A site built largely from loops poses an awkward chemical problem: its exposed backbone and polar side chains give up water only for well-placed partners, while its nonpolar groups need covering. This site, on a DUF411 domain-containing protein, mixed threonines, cysteines, methionines and basic residues, and the binder was an antibody Fv. The structures and effects on binding described here were all computational predictions, and none was measured.

Target sequence: MINKYLKIAVVMLLSPAFANANEHNHADNHDVTPLELIVYKTPTCGCCKKWITHIEDKGIVAHSKDFRNIGNIKTKYGIKPNYRSCHTAVSRNGFAFEGHIPAKFIQQFLSEEHPNAIGLSVPAMPVGSPGMEVDDRFMPYNVLILFKDGTSKVYAKVKTYEEQF

Starting heavy-chain and light-chain sequences: VH: QVQLVQSGAEVKKPGASVKVSCKASGYTFFGLLLHWVRQAPGQRLEWMGWIDPFDGKTKYSQKFQGRVTITRDTSASTAYMELSSLRSEDTAVYYCAGVSHAFGDSSGFFYWGQGTLVTVSS VL: DIQMTQSPSTLSASVGDRVTITCRASQSIDEYLAWYQQKPGKAPKLLIYDASTLQSGVPSRFSGSGSGTEFTLTISSLQPDDFATYYCQQYDDLPYTFGQGTKVEIK

Co-folded model of the target and the binder:
Amino acid sequence: MINKYLKIAVVMLLSPAFANANEHNHADNHDVTPLELIVYKTPTCGCCKKWITHIEDKGIVAHSKDFRNIGNIKTKYGIKPNYRSCHTAVSRNGFAFEGHIPAKFIQQFLSEEHPNAIGLSVPAMPVGSPGMEVDDRFMPYNVLILFKDGTSKVYAKVKTYEEQF
Amino acid sequence: QVQLVQSGAEVKKPGASVKVSCKASGYTFFGLLLHWVRQAPGQRLEWMGWIDPFDGKTKYSQKFQGRVTITRDTSASTAYMELSSLRSEDTAVYYCAGVSHAFGDSSGFFYWGQGTLVTVSS
Amino acid sequence: DIQMTQSPSTLSASVGDRVTITCRASQSIDEYLAWYQQKPGKAPKLLIYDASTLQSGVPSRFSGSGSGTEFTLTISSLQPDDFATYYCQQYDDLPYTFGQGTKVEIK
């Protein structure tokens, strides 16, 4: 399929976009620069596409990068297997957002100071999380903050579908 | 961890169809990409196709196109493989095999069902 | 279709031996190759993916190497649990294809 191109594209695609985005990081006014994420996913991941729609509806600019194997990306950002999901989003300043995280927690996290964090994770694909809607089903889940030392803790508890918005 | 449990062995006559089920238990049916692989006695493994249980999207091996249908029932966390117009050379153990979407739709198979023997006797 | 050719077909070895199994692809598959172990009456078990990455829970005596068209599975010191049939599989292009298998037998 396209696996031959994934390894080359992963290496080559990370540099130019981040360099340009960083030039807009003035101290003047953060409200004029929308949040941007690079979203690493597979080409066929339908729930990933729906999650992208969710974050875009909340004002986040998503730049998807499609690869048939994204395990190398997760390893690069220090995301251990037990915290992994179907996609990995990365902010300009290098935080990772793993899985079907509600946009509001991404926005909240990026407005805070987290010197020891990798970012956030919603492990697996909980039914009812943003982009994982299956009929009226909802599985309560935790949003985890991941730390560089390999530990984690609960950042937010999501008990109902409505709490995601 | 992920467990894949398949339906029991089947004996079929040539020209019939068989439908093998694969129930995902443990954590998430929708987080997997599910493949079907068969192994005839003394032969190598042979890939048949895959399904994404979330949206039902499928891909089939060209060899089986027109005879294989892969489906799923989201309420039962179960995928199905149906093979029609059975011949004696379709006698094989049929496996469902899974991989987390985190590894993509082109990867090795991390989870395997126990296999379903289908015997086609003339 | 990408043809996968394993050698040897059968290999006799003793506990403690270093065992090497090779897999050749009919065209470059980069490192999109997996190795499986299969025992009689059982499903295959993933050992190695992406040519050289050891699956979680697989003993470190197993290792994989290679890229392009030539790949090797090595068992550094064969154990009694390792007598089985081994298959390589490419996942670079559809249809995914498997090698013929290598049966590792007790000498």

Residues are numbered sequentially along each chain, without an antibody numbering scheme.

When the binder took on heavy-chain D52E/S106A, its predicted engagement with the target was greatly enhanced. The starting antibody had no reliable docked position, so there were no earlier contacts to compare. Glu52 in CDR-H2 now grazed target Thr44 and Gly46, and Ala106 in CDR-H3 rested against target Arg68. A methyl group can suit the aliphatic stem of arginine, but neither mutation could be credited alone. This design became the parent sequence.

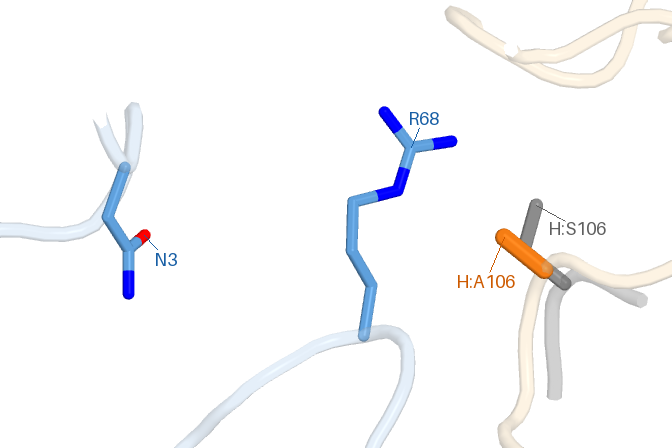
Heavy-chain S106A is shown with target Asn3 and Arg68, with the old side chain gray, the new one orange and the target's residues blue. These views use one predicted model apiece and draw its polar contacts as dashes; only those that persist from model to model count as bonds in the text.

Once heavy-chain F103Q was introduced, the modelled interaction strengthened. This CDR-H3 position kept its main-chain hydrogen bonding with target Ile70 and Gly71, and glutamine added a hydrogen bond to target Asn69, which a phenyl ring cannot offer. An amide probably suited this polar stretch better. Elsewhere, heavy-chain Leu33 settled against target Thr44, and heavy-chain Thr74 lost a hydrogen bond to target Arg137. The mutation was carried forward.

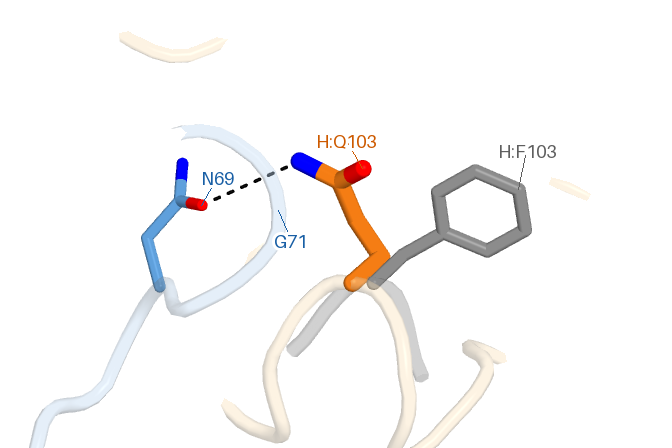
Heavy-chain F103Q is shown with target Asn69 and Gly71.

With heavy-chain E52F, the predicted affinity fell sharply. The ring only brushed target Gly46 and Cys47, and its neighbours rearranged: heavy-chain Phe30 left target Met132, Leu33 left target Thr44, and Phe54 traded target Gly46 for Val134. The added bulk seemed to disturb the surrounding packing while contributing little itself. Glu52 stayed.

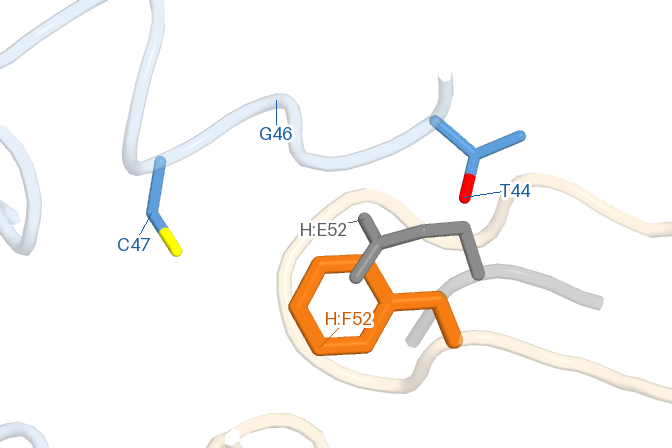
Heavy-chain E52F is shown with target Thr44, Gly46 and Cys47.

For this binder, light-chain Y91L was predicted to help binding. Tyrosine and leucine at this CDR-L3 position made the same backbone hydrogen bond to target Arg68, and the differences appeared in CDR-H3. Heavy-chain Asp105 gave up some contact with target Thr42 and Thr44 and formed a salt bridge with Arg68, while heavy-chain Ala106 and Ser107 gained backbone hydrogen bonds to target Asn69. The smaller side chain may have let that loop seat differently. Leu91 joined the parent sequence.

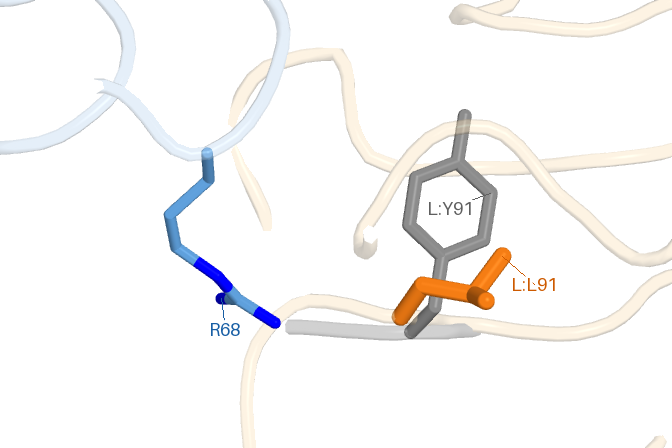
Light-chain Y91L is shown with target Arg68.

Following light-chain D30E, the binder was expected to hold the target about as tightly as the parent sequence did. Neither acid at this CDR-L1 position made a lasting target contact, so the extra methylene apparently had nothing to act on. The mutation was not kept.

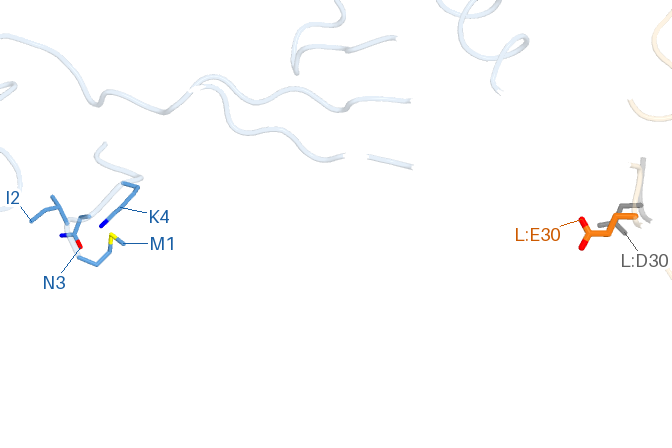
Light-chain D30E is shown with target Met1, Ile2, Asn3 and Lys4.

When the binder took on heavy-chain A106D with light-chain D92E, its predicted engagement was impaired. Both new acids formed salt bridges with target Arg68, but heavy-chain Asp105 lost its own and shifted toward target Thr42. Hydrogen bonds from heavy-chain positions 106 and 107 to target Asn69 disappeared, as did the backbone bond from light-chain position 92 to Arg68. The carboxylates may have competed for one arginine at the expense of the wider network, though their separate effects were unknown. Neither was retained.

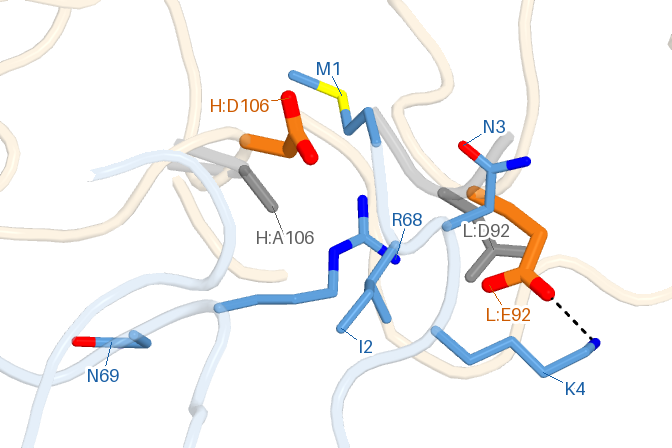
Heavy-chain A106D and light-chain D92E are shown with target Arg68, Asn69 and residues Met1 to Lys4.

Once heavy-chain D105S was introduced, the modelled interaction weakened greatly. Aspartate had linked two target loops, hydrogen bonding to Thr44 and pairing with the charge of Arg68. Serine bonded only to the Arg68 backbone. Light-chain Leu91 and Tyr96 also lost their bonds to that arginine, and heavy-chain His101 lost its bond to target Thr42. A new salt bridge from light-chain Asp92 to Arg68 did not compensate, suggesting that the placement of the charge mattered. Asp105 remained.

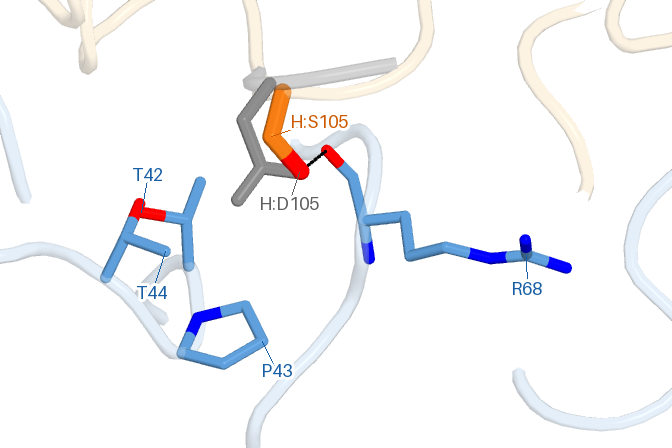
Heavy-chain D105S is shown with target Thr42, Pro43, Thr44 and Arg68.

With heavy-chain S107Y and light-chain Y32R, the computed affinity dropped steeply. Ser107 had hydrogen bonded to target Asn69 through both backbone and side chain, whereas tyrosine leaned on target Arg68 instead. In CDR-L1, Tyr32 had only skimmed those residues, and its replacement put a positive charge beside Arg68. Heavy-chain Ala106 lost its contacts, and light-chain Tyr96 lost its bond to Arg68. Crowding and repulsion were both plausible causes, and the pair was set aside.

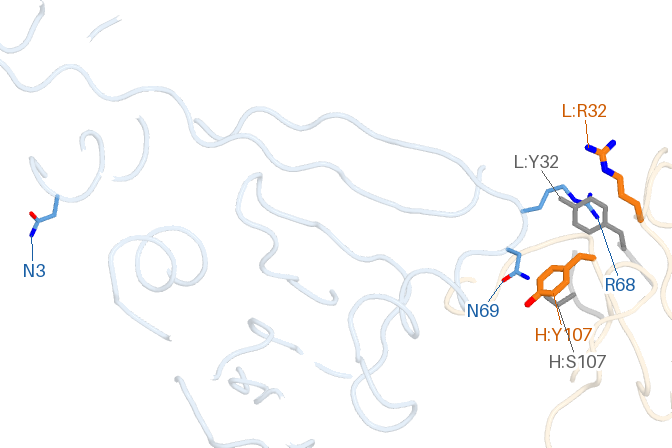
Heavy-chain S107Y and light-chain Y32R are shown with target Asn3, Arg68 and Asn69.

For this binder, light-chain D92N was predicted to be roughly neutral. The backbone hydrogen bond to target Arg68 survived, which suggested that the negative charge here was dispensable. Heavy-chain Asp105 lost its bond to target Thr44 at no evident cost. The parent sequence kept Asp92.

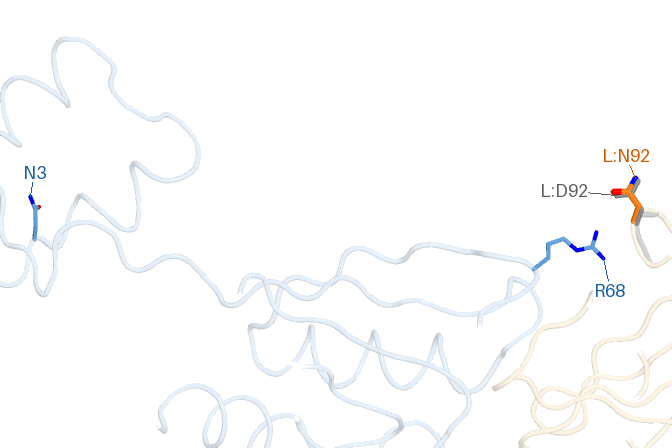
Light-chain D92N is shown with target Asn3 and Arg68.

Following light-chain D30Q, the binder was expected to bind about as tightly as the parent sequence. Glutamine, like the acids, found no stable partner. Light-chain Tyr32 moved against target Arg68 and heavy-chain His101 lost its bond to target Thr42, with little net effect. Asp30 stayed.

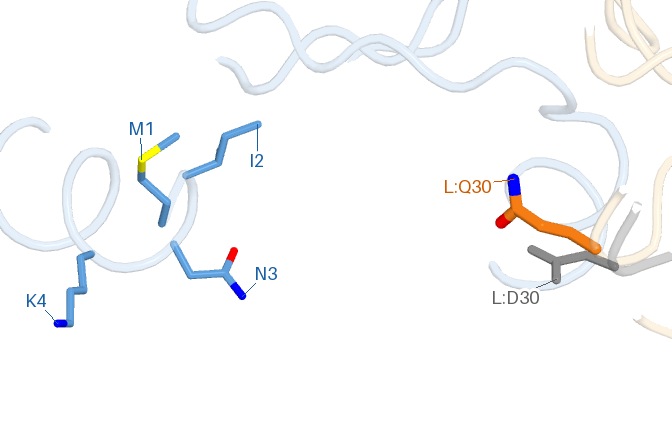
Light-chain D30Q is shown with target Met1, Ile2, Asn3 and Lys4.

When the binder took on heavy-chain F54L, its predicted engagement was impaired. Phenylalanine in CDR-H2 had spanned target Gly46, Cys47 and Lys50 on a helix and Met132 on a neighbouring loop. Leucine reached only Cys47 and Lys50, so hydrophobicity without the broad ring seemed insufficient. The mutation was dropped.

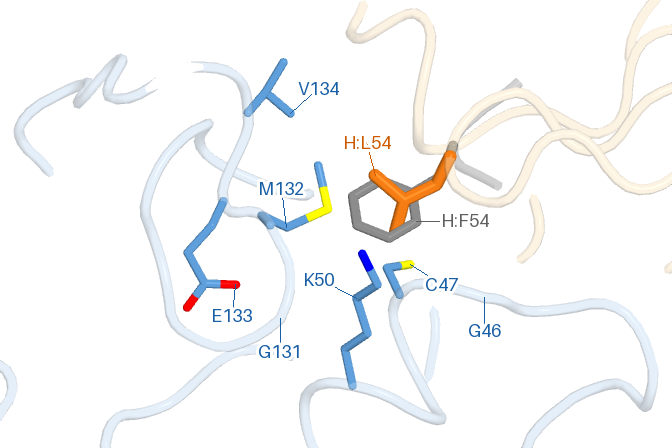
Heavy-chain F54L is shown with target Gly46, Cys47, Lys50 and residues Gly131 to Val134.

Once heavy-chain E52N was introduced, the modelled interaction weakened. Asparagine gained a hydrogen bond to the backbone of target Thr44, which glutamate had only grazed, while heavy-chain Asp105 lost its bond to that threonine. The same loss had been harmless with light-chain D92N, so the contacts did not explain this result well. Glu52 was retained.

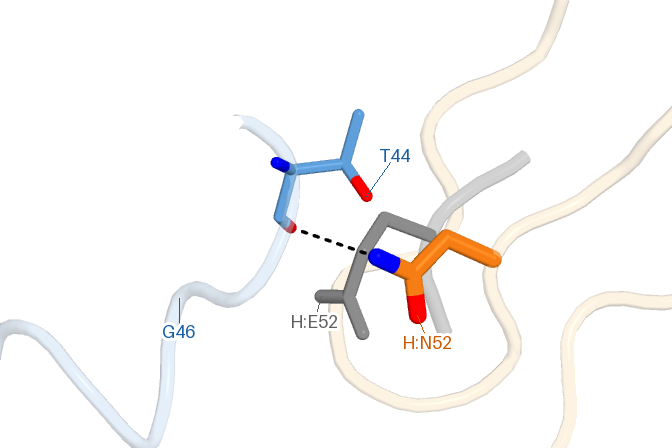
Heavy-chain E52N is shown with target Thr44 and Gly46.

With heavy-chain F54Q, the predicted affinity fell sharply. Glutamine still lay against target Gly46, Cys47 and Lys50 but, like leucine, missed Met132. Its larger penalty may have reflected the cost of placing a polar amide on a nonpolar patch without a hydrogen-bond partner. Phe54 remained.

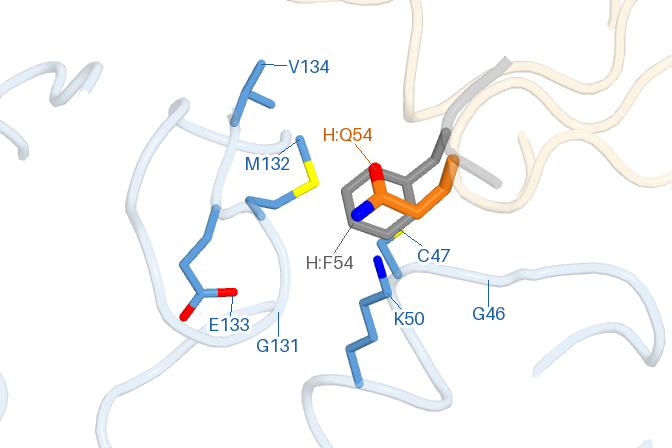
Heavy-chain F54Q is shown with target Gly46, Cys47, Lys50 and residues Gly131 to Val134.

For this binder, heavy-chain F30G/L33Y was predicted to hinder binding. In CDR-H1, glycine gave up the packing of Phe30 against target Val127, Met132 and Val134. Tyr33 hydrogen bonded to target Thr42 and Thr44, where leucine had simply rested on Thr44, but heavy-chain His101 lost its contacts with both. Lost hydrophobic cover and displacement of the histidine could each have contributed. Neither mutation was kept.

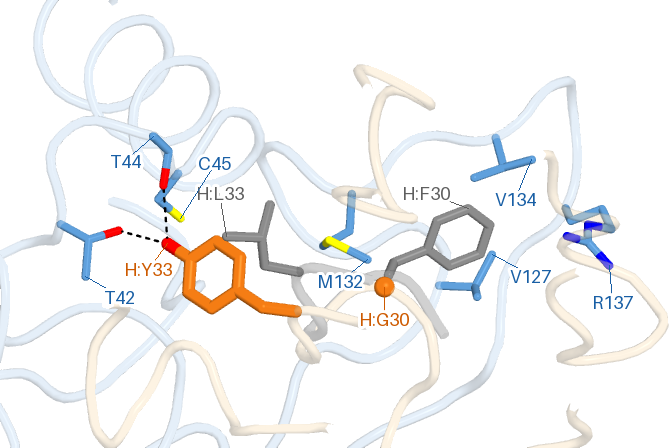
Heavy-chain F30G/L33Y is shown with target Thr42, Thr44, Val127, Met132 and Val134.

The best design overall carried heavy-chain D52E/F103Q/S106A and light-chain Y91L. It was predicted to bind far better than the start, with a confidently modelled interface.

Final sequences: VH: QVQLVQSGAEVKKPGASVKVSCKASGYTFFGLLLHWVRQAPGQRLEWMGWIEPFDGKTKYSQKFQGRVTITRDTSASTAYMELSSLRSEDTAVYYCAGVSHAQGDASGFFYWGQGTLVTVSS VL: DIQMTQSPSTLSASVGDRVTITCRASQSIDEYLAWYQQKPGKAPKLLIYDASTLQSGVPSRFSGSGSGTEFTLTISSLQPDDFATYYCQQLDDLPYTFGQGTKVEIK

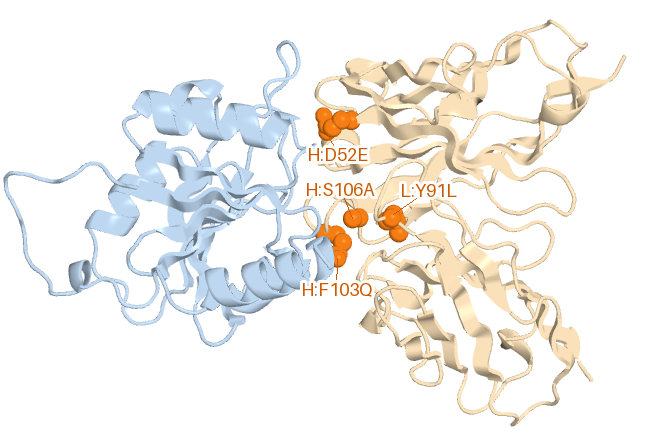
The whole final complex is shown with the target pale blue, the binder pale orange and the side chains that differ from the start as orange spheres.

The predictions favored a precise polar network around target Arg68 and Asn69. Heavy-chain Asp105 supplied the salt bridge, small residues at heavy-chain 106 and 107 bonded to Asn69, and light-chain Asp50, Leu91, Asp92 and Tyr96 added hydrogen bonds. Leucine was preferred to tyrosine at light-chain 91, and glutamine to phenylalanine at heavy-chain 103, although the glutamine's bond to Asn69 did not persist in the final model.

The nonpolar surface was best served by aromatic rings, clearly at heavy-chain 54 and probably at heavy-chain 30, both reaching target Met132. Heavy-chain Leu33, Trp50 and His101 covered target Thr44, and glutamate fared better than phenylalanine or asparagine at heavy-chain 52. Light-chain 30 tolerated the polar changes tried, and light-chain 92 accepted an amide. The predictions argued against removing Asp105 or the Phe54 ring and, less certainly because the mutations came in pairs, against crowding Arg68 with extra acids, bulk or positive charge.